# Fitting a nanobody to L antigen family member 3

How can one binder suit a surface that is both greasy and charged? This site on L antigen family member 3, from Cercopithecidae, sets nonpolar helix faces and a loop phenylalanine beside arginines and acidic residues. Burying the nonpolar parts is favorable, but charges shielded from water need polar partners.

Every structure and binding outcome here is computed, and none has been measured.

Target sequence: MRDADADAGGGADGGAGTLSVPFPTPLEAEIAHGSLVPDAEPHQRVVGKDLTVSGRILAIRWKAEDCRLLRISVINFLDHLSLVVRTMQRFGPPVSR

Starting nanobody: QVQLQESGGGLVEAGGSLRLSCLGSGLTLSYLAMGWFRQAPGKEREFVASIFMKSGITNYADSVKGRFTISRDNAKNTVYLQMSSLKPEDTAVYYCAGDAGYDSLVWGQGTQVTVSS

In silico complex, binder last:
């Protein structure tokens, strides 16, 4: 495992990863943050994950010494993100046009 | 497998208030979000209000903003819609919906709200 071919984070850093997800509105970014933030920190730290929101951008940072575990964490996050986004579309801002 | 049941609908005079409830009976599901939609005769179903269950963040259609309030009780997987300053235009069947991560939303059967002058 090496360097930039570690596409585990969707970011550029090997062994670490970042993702920035733009939303149409700050409200949607806040909803996504609130739905995706981890409840409790694991007592054994294999993969670090930090979520922040600024305006319309949800930013995720990963740190891991094991790139395979990093990749699994990223994939699981993307799956969960997809569910949250779909939920927002189902219960989105006014559907009246 | 219907897991949602609405209550609280009825007839009310314009300017009045109603409180709708949506209860998940026999339910072990966790919802990402729950909300209310409504459908008046001859119209498409429209979004009214939603709440994301973990964060408590709410959202409203412009037509009800300031008059309706959605709230939740996560211990019971229950949501409420407090409707105030009701208008004849609010007359509709109100549906509760929940997203438990399935391919489709979980829907209730609907409750009629009729606002008379």
């Amino acid at each position: 495992m090496r360097d930039a071919d570690a596409d585990a984070g969707g970011g550029a850093d090997g062994g670490a990863g970042t993702l920035s997800v733009p939303f149409p509105t700050p409200l949607e970014a806040e909803i996504a943050h609130g739905s995706l933030v981890p409840d409790a920190e694991p007592h054994q730290r294999v993969v670090g994950k930090d979520l922040t929101v600024s305006g319309r951008i949800l930013a995720i940072r990963w740190k891991a010494e094991d790139c395979r575990l990093l990749r699994i964490s990223v994939i699981n996050f993307l799956d969960h993100l997809s569910l949250v986004v779909r939920t927002m579309q189902r219960f989105g801002p006014p559907v009246s046009r | 497998q219907v897991q949602l049941q609405e209550s609280g609908g009825g007839l009310v005079e314009a300017g009045g208030s109603l409180r709708l409830s949506c209860l998940g009976s026999g339910l072990t599901l966790s919802y990402l979000a729950m909300g209310w939609f409504r459908q008046a005769p001859g119209k498409e179903r429209e979004f009214v209000a939603s709440i994301f269950m973990k964060s408590g963040i709410t959202n409203y259609a412009d037509s009800v903003k300031g008059r309706f309030t959605i709230s939740r009780d996560n211990a019971k997987n229950t949501v409420y819609l407090q409707m105030s300053s009701l208008k004849p235009e609010d007359t509709a069947v109100y549906y509760c919906a929940g997203d438990a991560g399935y391919d489709s939303l979980v829907w209730g059967q609907g409750t009629q709200v009729t606002v008379s002058s």

Numbering runs sequentially along each chain. Substitutions are always in the binder, and each mutant is made from and compared with the template, the best design so far.

## Mutant 1

Problem: CDR3's Asp99 forms a salt bridge with target Arg90, hydrogen-bonds to Thr87 and touches Phe91. What follows from changing aspartate 99 to tyrosine?

Solution: The mutant is a poorer predicted binder. Tyr99 touches target Thr87 and Phe91 without the salt bridge or hydrogen bond, and nearby backbone bonds to Arg86 disappear. A ring probably cannot replace this polar anchor.

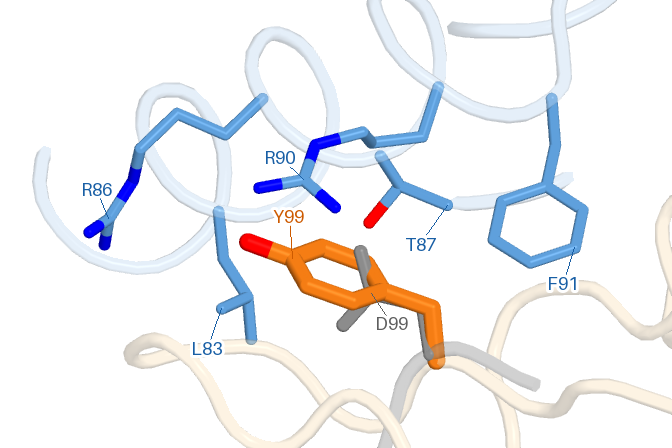
Aspartate 99 to tyrosine near target Arg86, Thr87, Arg90 and Phe91, with the old side chain gray, the new one orange and target residues blue. Throughout, dashed lines are the polar contacts of just the one model drawn; the text goes by what most predictions agree on, which may be fewer bonds.

## Mutant 2

Problem: CDR2's Phe52 rests against target Ile31, Thr87 and Met88. How does phenylalanine 52 to isoleucine fare?

Solution: A large predicted loss results. The pose shifts, and Ile52 meets target Val84 and Thr87. The smaller, branched side chain probably cannot span the patch the ring covered.

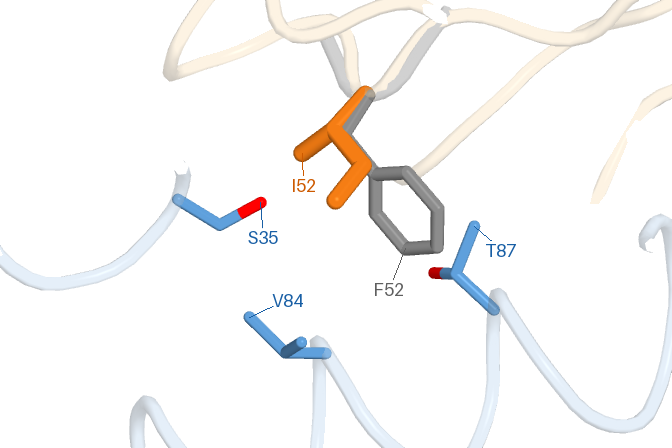
Phenylalanine 52 to isoleucine near target Ser35, Val84 and Thr87, with the old binder laid onto the new pose.

## Mutant 3

Problem: Binder Lys54 pairs with target Asp39, touches Ser35 and hydrogen-bonds to Val37's backbone. What about lysine 54 to tyrosine, with phenylalanine 52 to leucine and aspartate 99 to arginine at the contacts just described?

Solution: This is predicted to be severely damaging, and no reliable complex emerges. Lost salt bridges, a missing ring and a positive charge facing target Arg90 could all contribute.

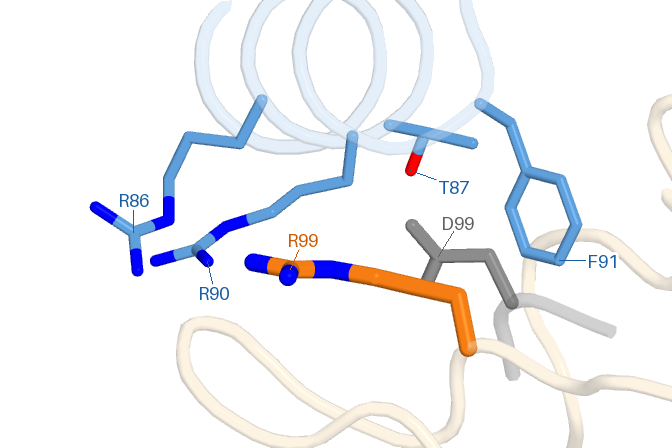
Aspartate 99 to arginine near target Arg86, Thr87, Arg90 and Phe91.

## Mutant 4

Problem: CDR1's Gly35 grazes target Phe91. What does glycine 35 to tryptophan do?

Solution: The mutant is far inferior by the score and cannot be placed with confidence. The indole probably fills space that target Phe91 needs.

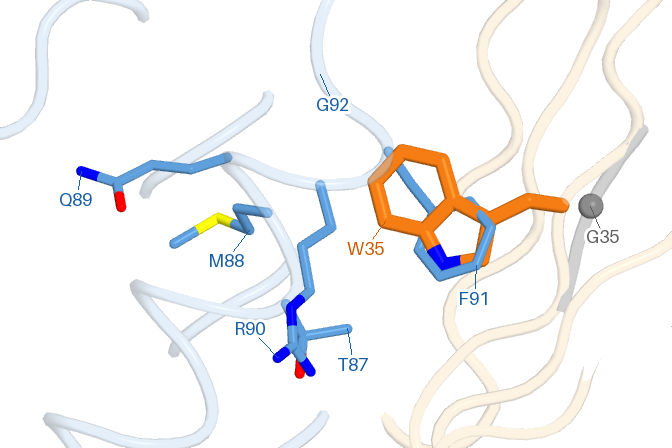
Glycine 35 to tryptophan near target Thr87 through Gly92, laid onto the template's pose.

## Mutant 5

Problem: CDR2's Thr58 only brushes target Leu27. What comes of threonine 58 to tryptophan?

Solution: It brings a predicted loss. Trp58 finds no lasting partner, and binder Asn59 leaves target Leu27, although Asp99 gains a salt bridge to target Arg86. These contacts offer no clear explanation.

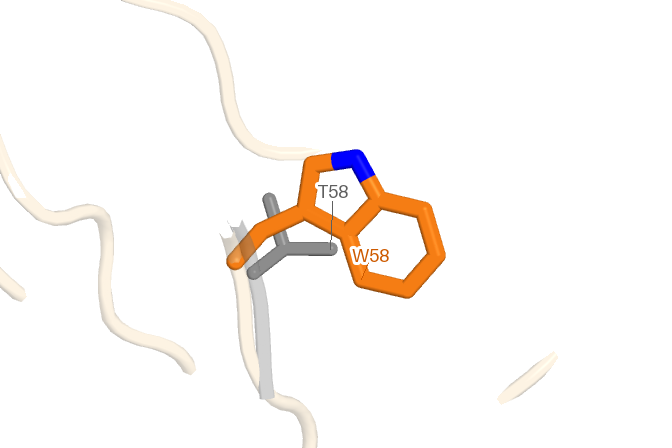
Threonine 58 to tryptophan, with no target residue close enough to draw.

## Mutant 6

Problem: Binder Phe52 covers the nonpolar patch, Asp103 bonds to target Arg90 through its backbone, and Ser104 skims that arginine. How do phenylalanine 52 to tryptophan, aspartate 103 to serine and serine 104 to proline fare?

Solution: They are predicted to be tolerated, with essentially no change. Trp52 keeps the patch and adds target Val84, Ser103 keeps the backbone bond, and Pro104 stays peripheral. Binder Tyr102 loses its backbone bonds, so gains and losses may cancel.

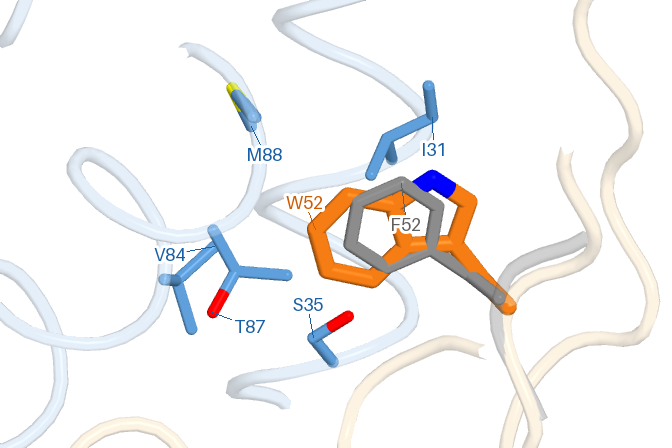
Phenylalanine 52 to tryptophan near target Ile31, Val84, Thr87 and Met88.

## Mutant 7

Problem: Binder Ile57 lies against target Glu30 and Ile31, while Gly98 and Ser104 graze target Phe91 and Arg90, respectively. What about isoleucine 57 to tyrosine, glycine 98 to phenylalanine and serine 104 to aspartate?

Solution: The combination is inferior by the score. Tyr57 trades target Glu30 for Leu27, and the other new residues make no steady contact. Binder Phe47 loses target Phe91, perhaps because added bulk disturbs the fit, but no single cause is isolated.

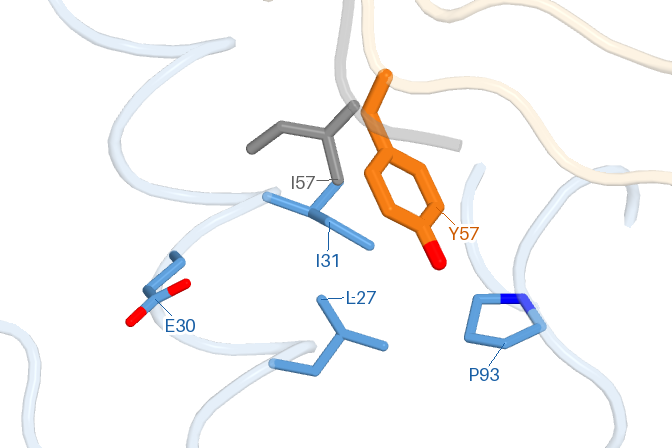
Isoleucine 57 to tyrosine near target Leu27, Glu30, Ile31 and Pro93.

## Mutant 8

Problem: Binder Phe52 covers the nonpolar patch, Asn59 touches target Leu27, and Tyr102's backbone bonds to target Arg86 and Arg90. What follows from phenylalanine 52 to arginine, asparagine 59 to leucine and tyrosine 102 to isoleucine?

Solution: This is a much poorer predicted binder. Leu59 meets target Ile31 and Pro93, and Ile102 keeps the backbone bonds. Arg52 bonds to target Phe91's backbone but abandons Thr87 and Met88, making a charge at this greasy patch one plausible cause.

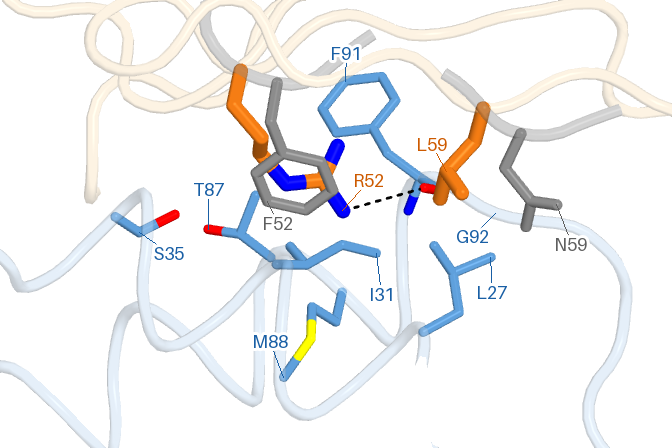
Phenylalanine 52 to arginine and asparagine 59 to leucine near target Leu27, Ile31, Met88 and Phe91.

## Mutant 9

Problem: CDR1's Leu32 leans on target Leu83 and Thr87. What does leucine 32 to isoleucine do?

Solution: The mutant is superior by the score and becomes the template. Ile32 keeps the same partners, while binder Asn59 leaves target Leu27. The contacts do not explain the gain, though isoleucine's branching may fit the helix more snugly.

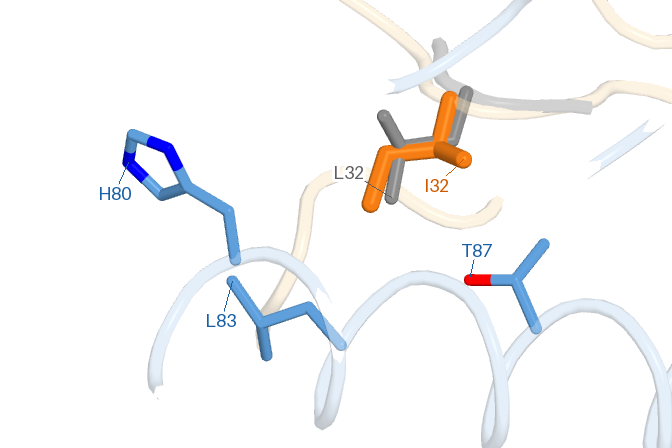
Leucine 32 to isoleucine near target His80, Leu83 and Thr87.

## Mutant 10

Problem: Binder Ser50 and Ala97 flank target Phe91, and Ile57 touches target Glu30 and Ile31. How do serine 50 to threonine, isoleucine 57 to leucine and alanine 97 to lysine fare?

Solution: The predicted loss is large. Each new residue keeps its partners, but binder Phe52 loses target Thr87 and Gly101 loses its bond to target Arg86. Crowding or a buried charge beside target Phe91 may be responsible.

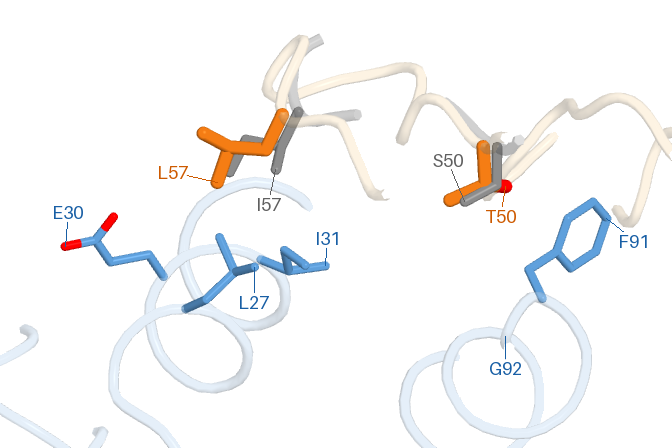
Isoleucine 57 to leucine and serine 50 to threonine near target Glu30, Ile31 and Phe91.

## Mutant 11

Problem: Binder Gly35 and Ala97 border target Phe91, and Lys54 pairs with target Asp39. What comes of glycine 35 to methionine, lysine 54 to valine and alanine 97 to phenylalanine?

Solution: The set is predicted to be highly damaging, leaving the binding arrangement uncertain. It probably crowds target Phe91 while also removing a salt bridge.

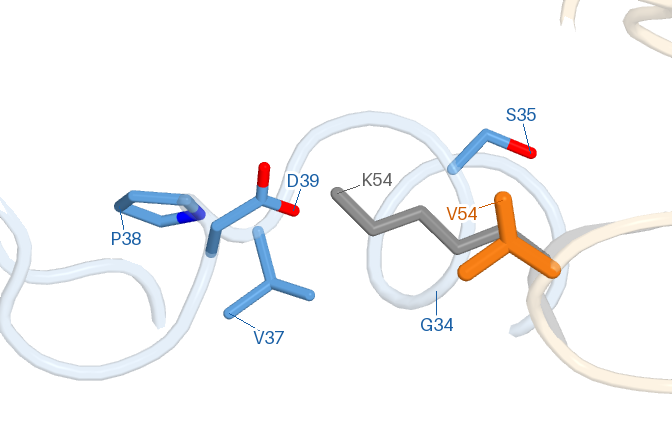
Lysine 54 to valine near target Ser35, Val37 and Asp39, laid onto the template's pose.

## Mutant 12

Problem: Binder Phe52 covers the nonpolar patch, Thr58 has no steady partner, and Tyr102's backbone bonds to target Arg86 and Arg90. What about phenylalanine 52 to tyrosine, threonine 58 to proline and tyrosine 102 to arginine?

Solution: A predicted gain makes this the template, with all three carried forward. Tyr52 retains the patch, Pro58 grazes target Leu27, and Arg102 keeps the backbone bonds. Binder Lys54 leaves target Ser35. The contacts do not reveal which substitution helps.

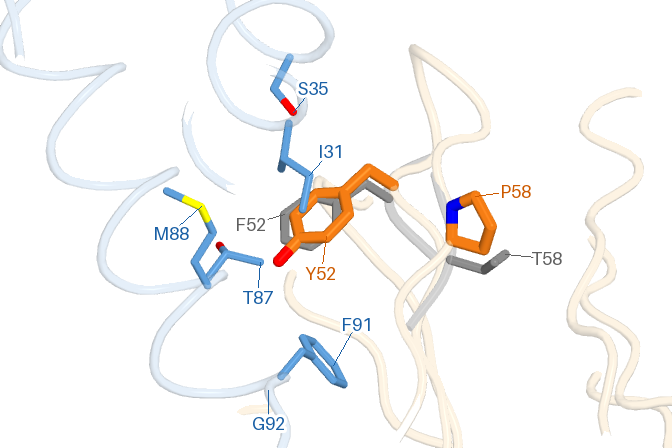
Phenylalanine 52 to tyrosine and threonine 58 to proline near target Ile31, Thr87 and Met88.

## Mutant 13

Problem: Binder Asp103 bonds to target Arg90 through its backbone. What follows from aspartate 103 to glycine?

Solution: The result is a poorer predicted binder. Gly103 keeps that bond, but binder Arg102 loses its own to target Arg90. Since serine was tolerated here in mutant 6, added loop flexibility may matter more than lost charge.

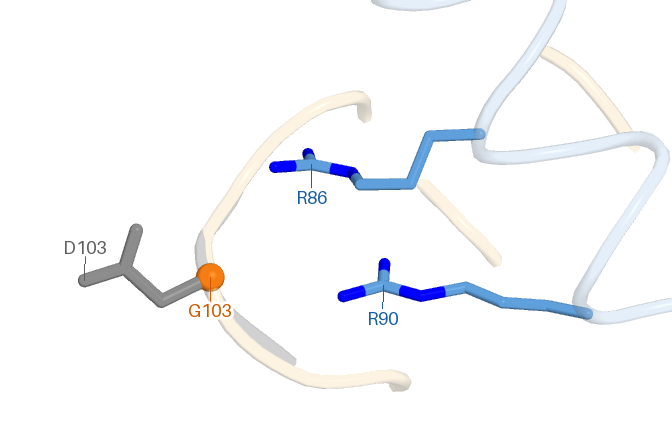
Aspartate 103 to glycine near target Arg86 and Arg90.

## Mutant 14

Problem: Binder Tyr52 covers the nonpolar patch, Lys54 holds target Val37 and Asp39, and Asp103 bonds to target Arg90. How do tyrosine 52 to glutamate, lysine 54 to glycine and aspartate 103 to glutamate fare?

Solution: They are far inferior by the score, with no dependable placement. An acid facing nonpolar residues and the lost lysine are both plausible causes.

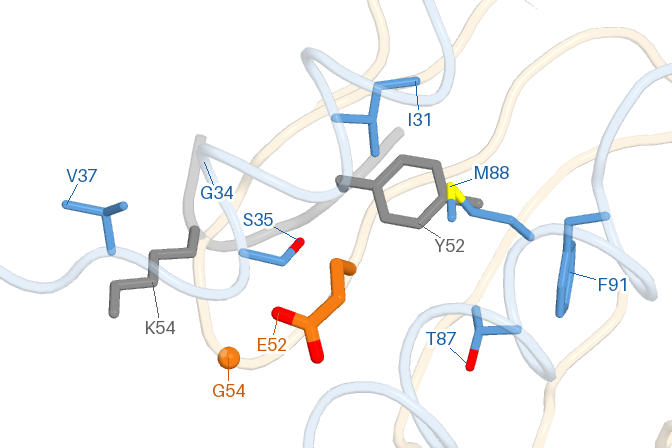
Tyrosine 52 to glutamate and lysine 54 to glycine near target Ile31, Val37 and Met88.

## Mutant 15

Problem: Binder Ser50 and Gly98 border target Phe91, and Asp99 anchors target Thr87 and Arg90. What comes of serine 50 to histidine, glycine 98 to asparagine and aspartate 99 to tyrosine?

Solution: A large predicted loss follows. His50 moves to target Gly92, Asn98 finds no steady partner, and Tyr99 again forfeits the polar bonds. Binder Ala33 and Ala97 lose target Phe91, suggesting a distorted pocket.

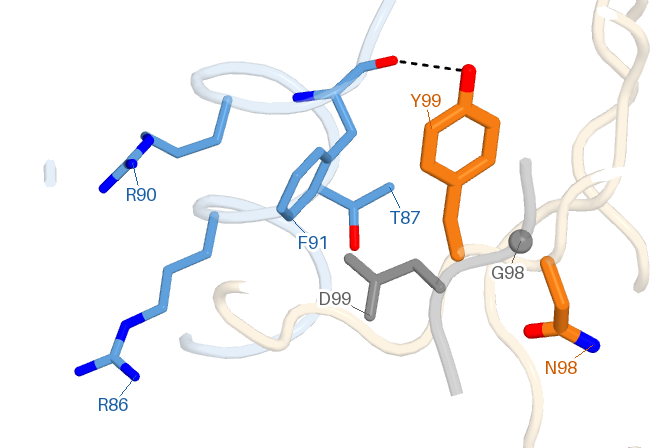
Aspartate 99 to tyrosine and glycine 98 to asparagine near target Thr87, Arg90 and Phe91.

## Mutant 16

Problem: Binder Ser104 skims target Arg90. What does serine 104 to proline do alone?

Solution: It is predicted to be tolerated, about level with the template, which stays. Pro104 has no lasting contact. Binder Arg102 loses its backbone bonds, perhaps offset by new bonds from binder Asp103 to target Arg86 and from binder Ser50 to target Phe91's backbone.

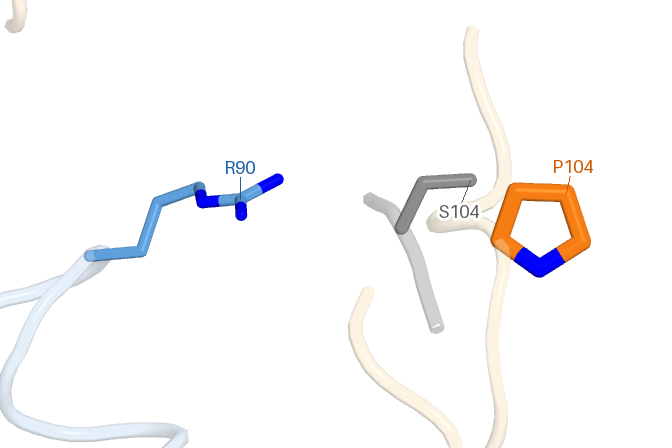
Serine 104 to proline near target Arg90.

## Mutant 17

Problem: Binder Gly35 and Gly98 graze target Phe91, and Ser104 skims target Arg90. What about glycine 35 to aspartate, glycine 98 to methionine and serine 104 to threonine?

Solution: This much poorer predicted binder yields no trustworthy complex. Crowding at position 35 would fit mutants 4 and 11, though the other substitutions may contribute.

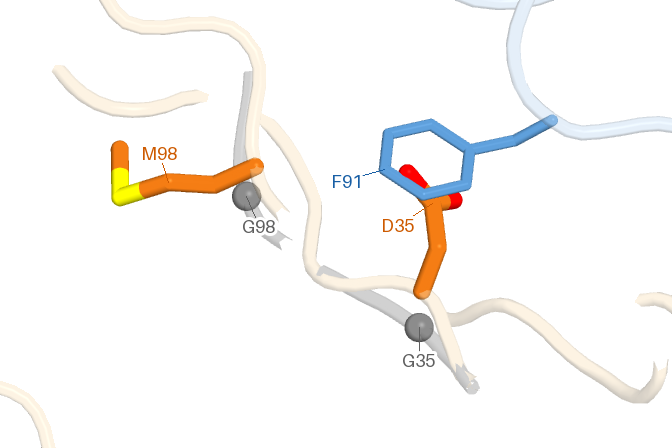
Glycine 35 to aspartate and glycine 98 to methionine near target Phe91, laid onto the template's pose.

## Mutant 18

Problem: Binder Lys54 holds target Val37 and Asp39, Gly101's backbone bonds to target Arg86, and Leu105 touches target Arg90 and Phe91. How do lysine 54 to tyrosine, glycine 101 to tyrosine and leucine 105 to phenylalanine fare?

Solution: They are predicted to be strongly damaging. Tyr54 touches only target Pro38, Tyr101 loses contact, and Phe105 keeps its partners. The added rings probably cannot repay the lost polar bonds.

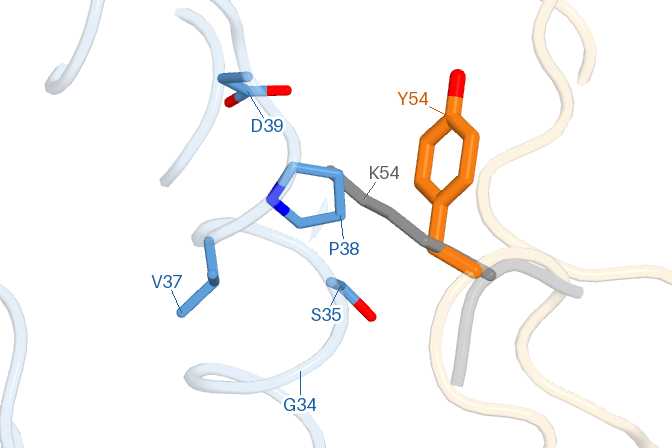
Lysine 54 to tyrosine near target Val37, Pro38 and Asp39.

## What the predictions favor

The best design is mutant 12, carrying Ile32, Tyr52, Pro58 and Arg102. It is superior to the start by the score, and its interface is confidently predicted.

Final nanobody: QVQLQESGGGLVEAGGSLRLSCLGSGLTLSYIAMGWFRQAPGKEREFVASIYMKSGIPNYADSVKGRFTISRDNAKNTVYLQMSSLKPEDTAVYYCAGDAGRDSLVWGQGTQVTVSS

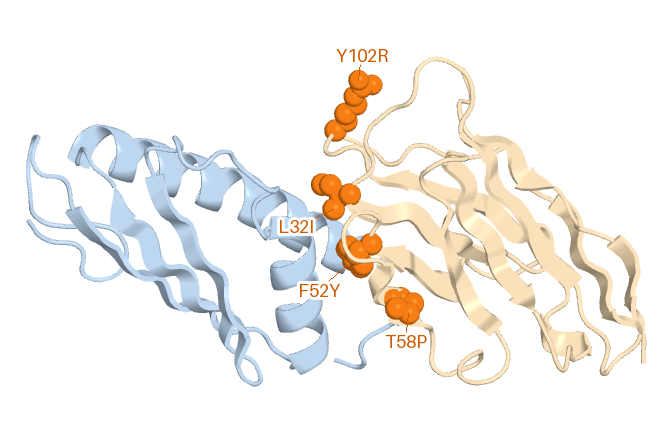
The final complex, with the target pale blue, the binder pale orange and side chains that differ from the start as orange spheres.

The predictions favor a pocket for target Phe91, lined by binder Ala33, Phe37, Phe47, Ser50, Ala97 and Leu105, with glycine at 35. They prefer an aromatic ring at binder position 52 over target Ile31, Thr87 and Met88, and isoleucine at 32 against target Leu83 and Thr87.

Among polar contacts, they favor binder Asp99 facing target Thr87 and Arg90 and, on evidence only from combined substitutions, binder Lys54 facing target Asp39. Binder positions 101 to 103 meet the target's arginines through backbone bonds, and 102 accepts either tyrosine or arginine.

The predictions argue against losing the ring at 52, tryptophan at 58, glycine at 103, giving up the salt bridges at 54 and 99, and enlarging the small residues around target Phe91.